# Nanobody replacements at the surface of a Knr4/Smi1-like protein

The target is a Knr4/Smi1-like domain-containing protein from Actinomycetes; the sequence used may represent a single domain.

Target sequence: MDPMDTERADPADLDTLRAAFPPELRRPPLGWEAVHAFESEQGVVLPEPYRTMVAEICDGSGEGPADVDGLIPLERLPADWGPDTGQRAPAKPFPLTEAWVWEDDPRPYEELEPLIDEVGNDGSIVLGTDGCGLYWHLVVTGAQRGRIWAVSDVGAAPAEEEPGFADWVAHWAKSR

The binder is a nanobody (VHH), numbered sequentially along its chain rather than by an antibody scheme.

Starting design: EVQLVESGGGLVQAGGSLRLSCVASGIDSGFLAAAWYRQPPGNERDWVATIPFRKTKYADSVKGRFTVSRDNAKNTLYLQMNSLEPEDTATYYCWDGLRRIWGQGTLVTVSS

Predicted starting complex, target first:
């Protein structure tokens, strides 16, 4: 049995998510049938507790840790997502394990461009945007699976203090 | 601990120029996304400009007059303000999108 197939949401994390998103903020949950269909189609298993939240609690929200329009539904991209940034590939491993500011990288841009595209498209789903070209990703495949990453036109870095989805949501909920 | 410190504000005649700086301390990754905001006296904080390099955007009121830039080797953001107008009078703040923190602000006063 694949370890990801046996992953279960911590009940405390689910309580945190329910508290952070009162019913008026919740978009309708997707349901398990649709989550399984997405996972089968994309070749991934979504990390907990995000997986159970989308299936049972809400699929996106009116407010959230992403400043513009909260969390987006699982199958959507932000409205300002770049039209020619390459193909989304959640099943390919997310390529980073540490922060990378490629604007400061001395290599020729032609060497960097494919790697930058992989950071934007491989191994993650997009949870939302703060506007201004900053996107929040949840890593679903690879060594950083379950981590929250900020990705922009100039670089990518893991969420600073709150590495997992539940912690990232909780930090936002406390600070609002 | 991460802190942002703006500088370069002051009193300037209409038509003049100023360059604001925002220096970040305690960061390892540089700025991934950042913005300048301003708060005119007695008003709410307004967005001025956002910098990631491919999607740098400006408020309509400052387009063509203001330019943002970044020097991540120095952990510094800049706002070059040209052709200043009295309506540009405000306290200017920088904002770090990754860390979601504000600086303390620097006052710009543009006199007629």
């Amino acid at each position: 049995m694949d370890p990801m197939d046996t992953e279960r949401a911590d009940p405390a994390d689910l309580d945190t998510l329910r508290a952070a998103f009162p019913p008026e903020l919740r978009r309708p949950p997707l349901g398990w049938e649709a989550v399984h269909a997405f996972e089968s189609e994309q070749g991934v298993v979504l990390p907990e507790p995000y997986r159970t939240m989308v299936a049972e609690i809400c699929d996106g929200s009116g407010e959230g840790p992403a400043d513009v329009d909260g969390l987006i539904p699982l199958e959507r991209l932000p409205a300002d997502w770049g039209p020619d940034t390459g193909q989304r590939a959640p099943a390919k491993p997310f390529p980073l394990t540490e922060a990378w500011v490629w604007e400061d990288d001395p290599r020729p841009y032609e060497e960097l461009e494919p790697l930058i595209d992989e950071v934007g498209n491989d191994g993650s789903i997009v949870l939302g945007t703060d506007g201004c070209g900053l996107y929040w990703h949840l890593v679903v495949t690879g060594a950083q699976r379950g981590r929250i990453w900020a990705v922009s036109d100039v670089g990518a870095a893991p969420a600073e203090e709150e590495p997992g989805f539940a912690d990232w949501v909780a930090h936002w909920a406390k600070s609002r | 601990e991460v802190q942002l410190v703006e500088s370069g504000g002051g009193l300037v005649q209409a038509g003049g120029s100023l360059r604001l700086s925002c220096v970040a301390s305690g960061i390892d990754s540089g700025f991934l996304a950042a913005a300048w905001y301003r708060q005119p006296p007695g008003n709410e904080r307004d967005w001025v400009a956002t910098i990631p390099f491919r999607k740098t955007k400006y408020a309509d009121s400052v387009k063509g007059r203001f330019t943002v830039s970044r020097d991540n080797a120095k952990n510094t953001l800049y706002l070059q303000m040209n052709s200043l107008e009295p309506e540009d009078t405000a306290t200017y703040y920088c904002w770090d999108g990754l860390r979601r923190i504000w600086g303390q602000g620097t006052l710009v006063t543009v006199s007629s």

The target site combines strand residues, including D130, L134, W136 and G155 to A157, with loop residues such as C132 and S152 to V154, and helical residues such as E103. All structures and binding outcomes here are computed, not measured. Each candidate is built on and compared with the reference, the best design so far, which is initially the starting design.

## Candidate 1

F31->G + L32->D, both in CDR1, is predicted to impair binding. In the reference, F31 only grazes target V154, while L32 rests against target G155, A156 and A157 and makes a backbone hydrogen bond to S152. The candidate has no reliable pose. Aspartate plausibly suits this nonpolar strand poorly, although the loss of the phenylalanine ring may also contribute.

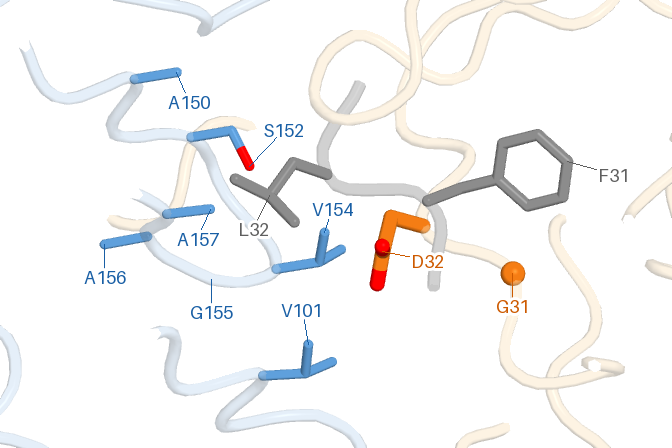
L32->D and F31->G near target V154 to A157, with old side chains gray, new ones orange and target residues blue. In every panel, a dashed line is a polar contact in that particular model; the description keeps to bonds found in a majority of the models.

## Candidate 2

With T50->P + R100->Y, the modelled interaction gets weaker. T50 in CDR2 lies against target C132. R100 in CDR3 forms a salt bridge with target D130, hydrogen-bonds to the P65 backbone and leans on W136. Tyrosine cannot form a salt bridge, and proline restricts the backbone; either could explain why no dependable pose emerges.

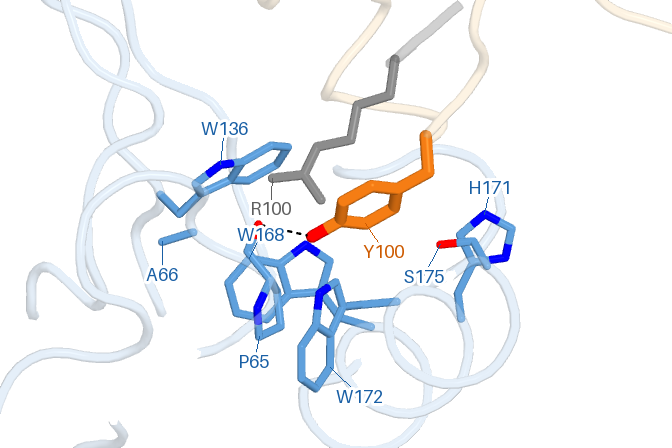
R100->Y with target P65, W136, H171 and W172.

## Candidate 3

P52->G + G97->A reduces predicted binding. The ring of P52 in CDR2 meets target G133 and D153, whereas G97 in CDR3 skims target D130, L134 and W136. The pair loosens one loop and adds a methyl group to another, but the candidate's placement is uncertain and the effects cannot be separated.

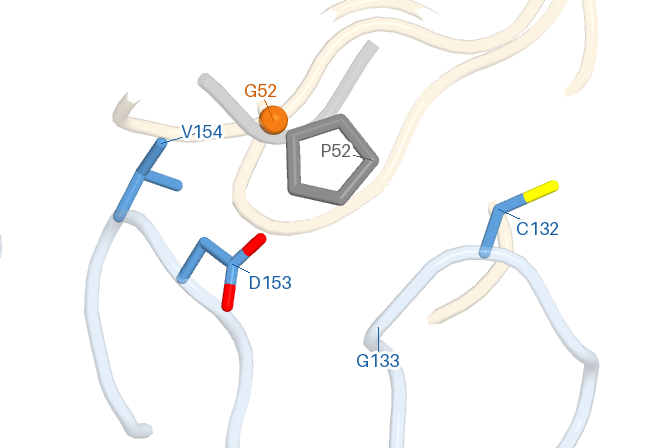
P52->G beside target G133 and D153.

## Candidate 4

The F31->L + P52->G candidate is less likely to bind, by the model. Leucine keeps position 31 hydrophobic but not aromatic, and glycine again removes the ring that meets target G133 and D153. No trustworthy pose results. Because P52->G has a partner replacement both times, its own effect remains unknown.

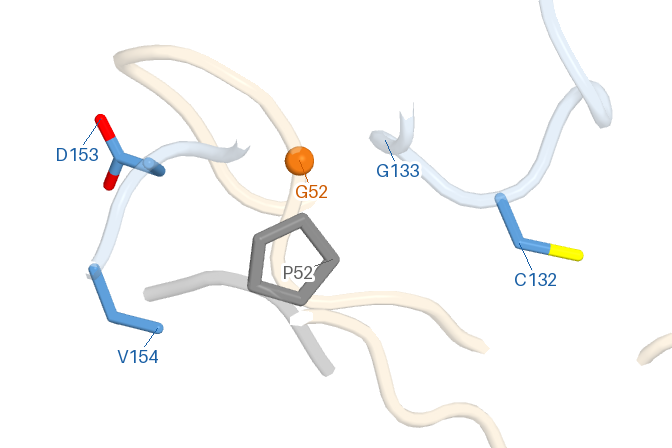
P52->G with target C132, G133, D153 and V154.

## Candidate 5

For P52->V + W95->N, predicted binding is reduced. Valine puts a branched side chain next to target G133 and D153, and asparagine replaces a CDR3 tryptophan that is only marginally in contact with target D67. The model cannot settle on a pose. The tryptophan might support the nanobody's own structure, but neither replacement is isolated.

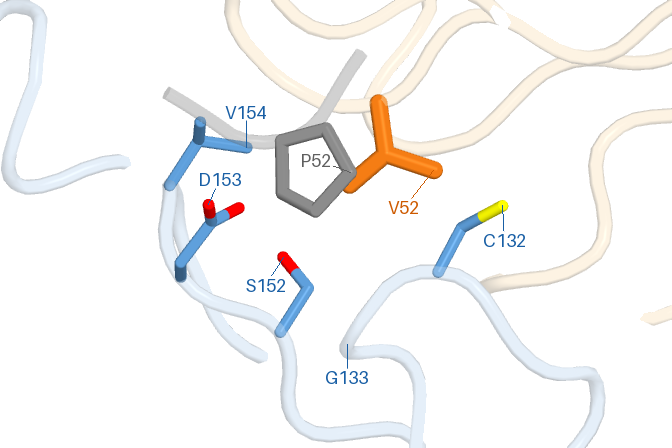
P52->V near target G133 and S152 to V154.

## Candidate 6

F31->D + G97->Q weakens the modelled interaction. Both original residues make only glancing contacts, F31 with target V154 and G97 with target D130, L134 and W136. The candidate lacks a reliable pose. Aspartate adds negative charge near an already acidic site, and glutamine may need more room than glycine leaves.

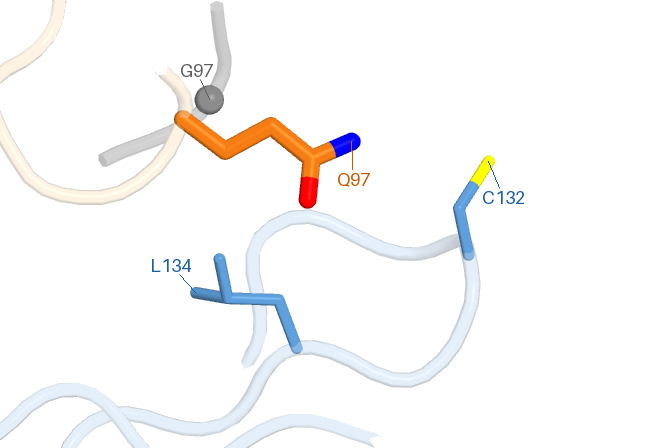
G97->Q next to target C132 and L134.

## Candidate 7

L32->Y + R100->D is predicted to impair binding. Tyrosine is bulkier than the leucine lying on target G155 to A157, and aspartate reverses the charge that pairs with target D130. Crowding and repulsion are both reasonable explanations, but no credible pose is available to distinguish them.

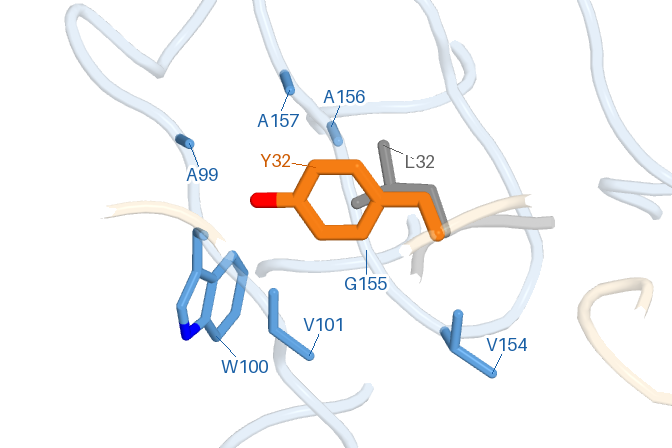
L32->Y with target V101 and V154 to A157.

## Candidate 8

F31->Y alone makes binding less likely, by the model. A single added hydroxyl leaves the complex without a well-defined pose. The slight contact between F31 and target V154 does not explain this sensitivity.

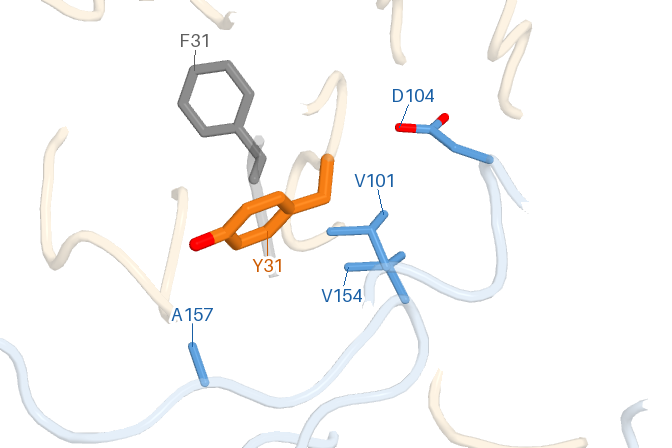
F31->Y among target V101, D104, V154 and A157.

## Candidate 9

Predicted binding is reduced by A33->N + F53->R. A33 in CDR1 sits against target L134, and F53 in CDR2 brushes target E103, D153 and V154. Arginine could in principle pair with those acidic residues, yet the model finds no convincing arrangement. Asparagine may be too large or polar beside L134, though its role is not isolated.

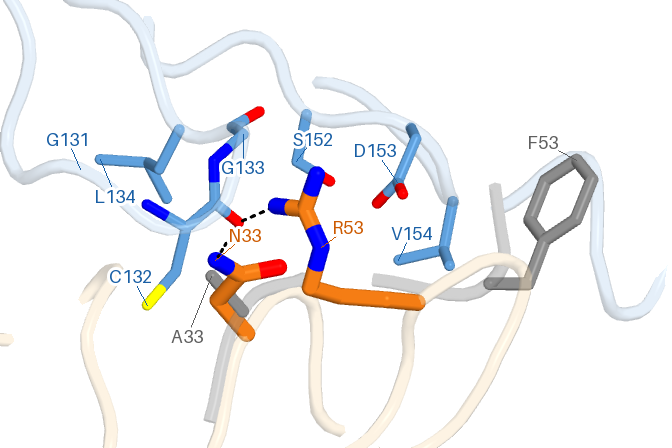
A33->N and F53->R near target L134, D153 and V154.

## Candidate 10

With F31->S, the modelled interaction again gets weaker, and the pose is uncertain. Both a small polar residue and the larger tyrosine thus score below phenylalanine as single replacements. Since F31 scarcely reaches target V154, it may instead help to shape CDR1. The starting design is still the reference.

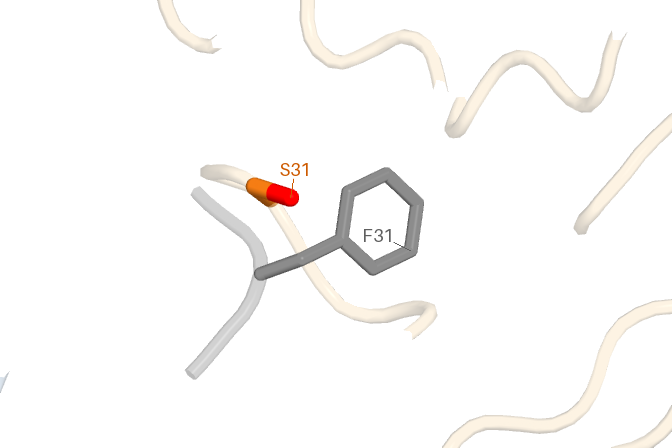
F31->S laid onto the earlier design's pose, with no target residue close enough to be drawn.

## Candidate 11

S29->V + G30->P, in CDR1, is predicted to improve binding greatly. S29 has only faint contacts with target A99, V101 and A157, and G30 has no consistent contact. Now V29 packs against target A99 and A157, and P30 against V101. Nonpolar side chains suit this patch, and proline may also stiffen the loop, but the credit belongs to the pair.

CDR2 adjusts as well. F53 gains contact with target G133, P52 loses contact with target D153, and a backbone hydrogen bond to D153 passes from binder K55 to R54. This candidate becomes the reference.

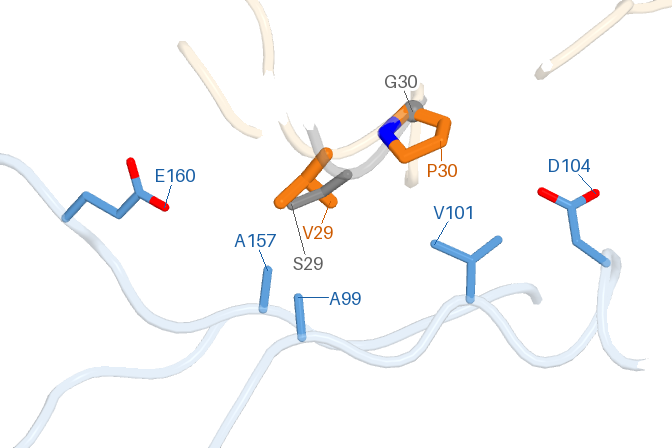
S29->V and G30->P with target A99, V101 and A157.

## Candidate 12

A33->G + P52->G improves predicted binding. In the reference, A33 rests on target L134 and P52 on target V154, whereas both glycines make only light contacts. Elsewhere, binder Y37 gains target C132 and F53 gains target W102 and E103. Binder T50 loses C132, F53 loses G133, and R100 gives up its salt bridge with D130.

The smaller, more flexible residues may let their neighbours settle differently. P52->G also appears in candidates 3 and 4, so its value may depend on the surrounding sequence. Both glycines are carried forward in the new reference.

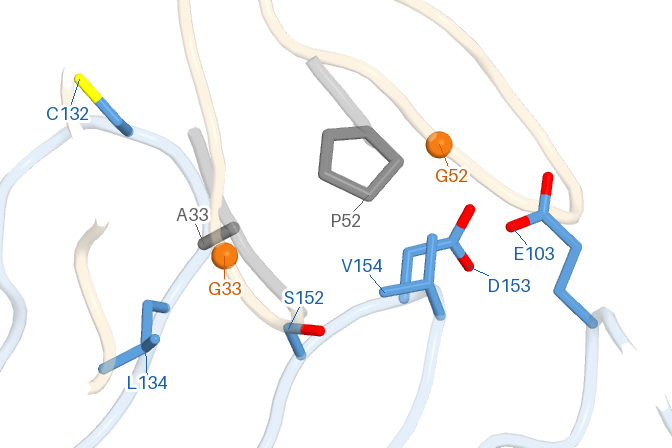
A33->G and P52->G near target L134, D153 and V154.

## Candidate 13

R100->L makes the modelled interaction much weaker. Arginine hydrogen-bonds to the backbone of target P65 and lies against W136; leucine instead contacts target H171 and W172, and the pose shifts. Binder T50 and K57 replace A35 and Y37 at target C132, R99 gains a backbone hydrogen bond to target H171, and V29 loses target A99. The D130 salt bridge is already absent from the reference, so arginine's reach and hydrogen bonding probably help to position the binder.

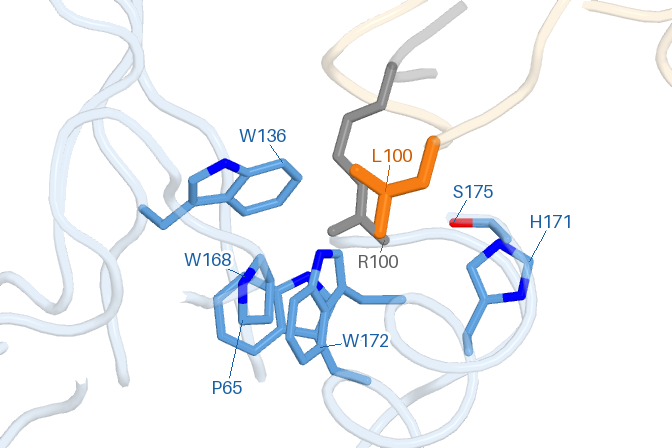
R100->L with target P65, W136, H171 and W172.

## Candidate 14

The V29->L + G52->E candidate is far less likely to bind, by the model. Leucine enlarges the side chain on target A99, and glutamate adds bulk and negative charge where glycine skirts target E103, D153 and V154. Repulsion from the acidic residues is plausible, but with two replacements and no reliable pose it remains an inference.

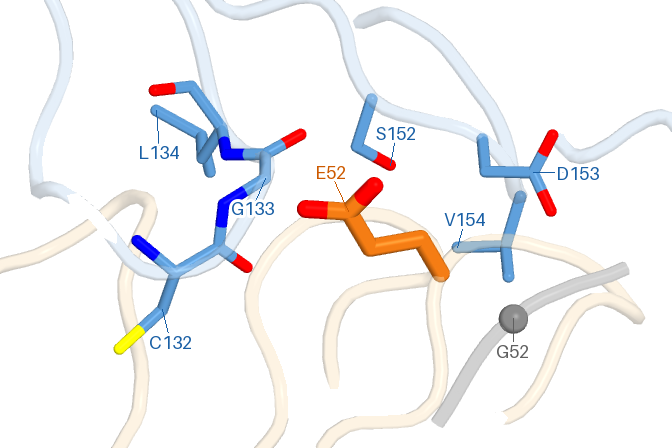
G52->E laid onto the earlier design's pose, near target D153 and V154.

## Candidate 15

G33->R sharply reduces predicted binding. Glycine lies just within reach of target L134 and S152, and with arginine the model finds no dependable pose. Together with the asparagine in candidate 9, this suggests that position 33 has little room for a large polar side chain.

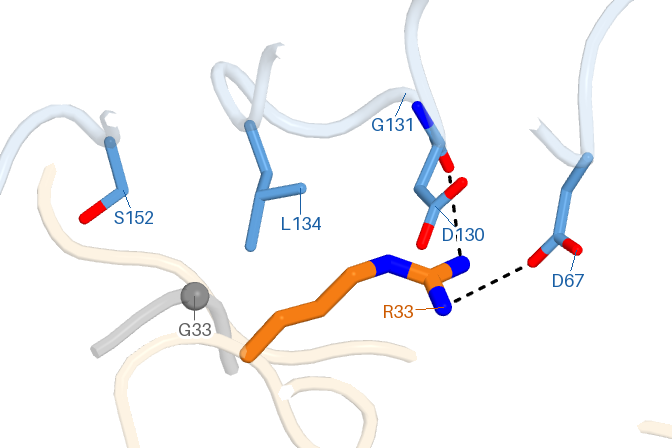
G33->R among target D130, L134 and S152.

## Candidate 16

G52->P + G97->A is predicted to impair binding. The restored proline only grazes target D153, while A97 turns glycine's light contacts into packing against target D130 and L134. Binder T50 regains target C132, but A35 and Y37 lose it, and F53 loses target W102. Closer contact at position 97 may displace other parts of the binder, although the proline could equally be responsible.

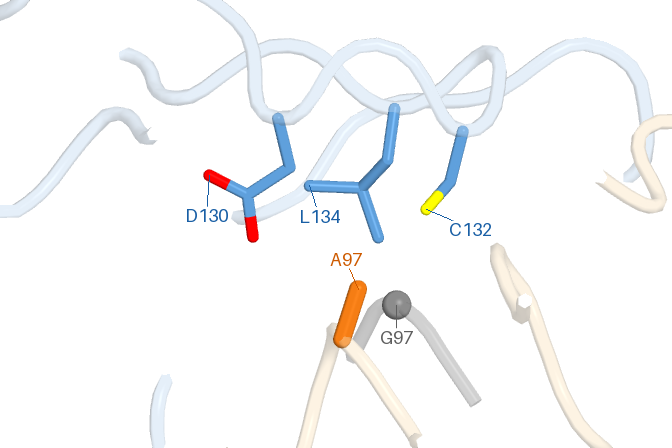
G97->A with target D130, C132 and L134.

## Candidate 17

With I51->M in CDR2, predicted binding is greatly reduced. Isoleucine has only marginal contact with target V154, as does methionine with E103 and V154. The larger changes lie elsewhere: binder L32 loses its backbone hydrogen bond to target S152, and R54 loses a salt bridge with target D117 and packing on D153. New contacts from binder T50 to target C132 and from N72 to target E103 do not compensate. The branched isoleucine may hold CDR2 in shape.

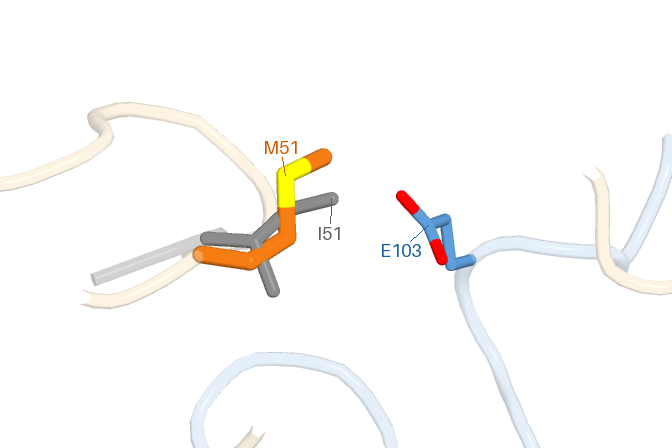
I51->M near target E103.

## Candidate 18

F53->G strengthens the modelled interaction. Phenylalanine contacts target W102, E103, Y109, I116, D153 and V154, and glycine keeps only the backbone hydrogen bond to D153. Binder T50 and K55 take over target C132 from A35 and Y37, while V29 loses target A99. The contacts alone do not explain the gain; removing the ring may let CDR2 adopt a less strained shape. The replacement is kept.

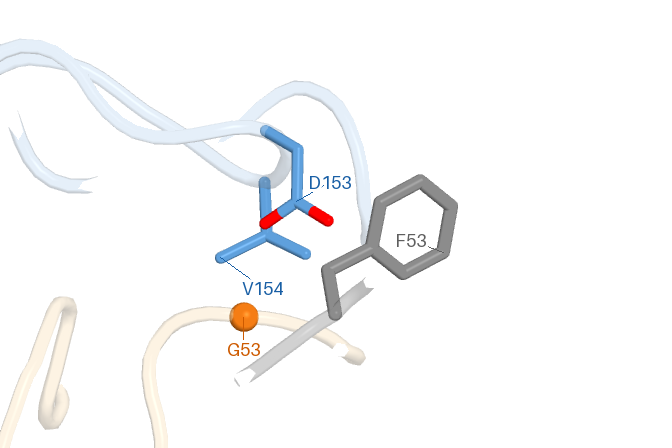
F53->G near target D153 and V154, with the old binder laid onto the new pose.

## What the predictions favor

Candidate 18 is the best design overall, carrying S29->V + G30->P + A33->G + P52->G + F53->G. Its predicted binding is much improved over the start, and its interface is modelled with confidence.

Final design: EVQLVESGGGLVQAGGSLRLSCVASGIDVPFLGAAWYRQPPGNERDWVATIGGRKTKYADSVKGRFTVSRDNAKNTLYLQMNSLEPEDTATYYCWDGLRRIWGQGTLVTVSS

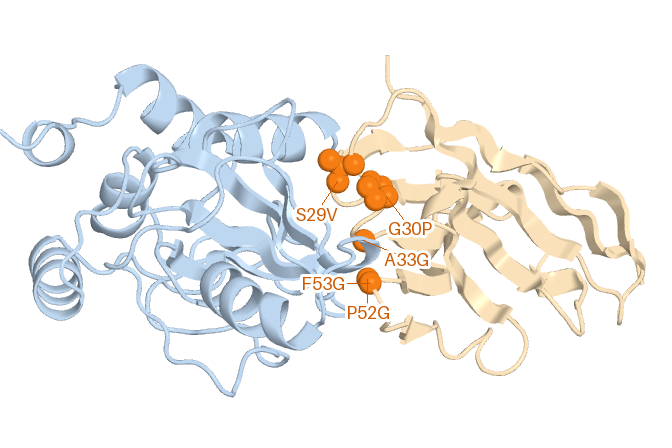
The final complex, with the target pale blue, the binder pale orange and side chains that differ from the start as orange spheres.

In CDR1, the predictions favor compact nonpolar side chains on the target's nonpolar patch: V29 on A157, P30 on V101, and L32 along G155 to A157. L98 from CDR3 also covers target A157.

In CDR2, they favor glycine at positions 52 and 53, alongside glycine at 33 in CDR1. Binder G53 and R54 hydrogen-bond to target D153 through their backbones, while T50 and K55 lie against target C132.

Arginines complement this acidic target. Framework R70 pairs with target E103 and contacts V154, and R99 pairs with target E160, although neither position is varied. R100, which finishes against target P65, is preferred to leucine.

The predictions argue against a large side chain at position 33 and against replacing F31 or I51, even though both touch the target only lightly. Every candidate that adds an acidic residue or enlarges G97 also has weaker predicted binding, but always with a second replacement present, so those cautions are less certain.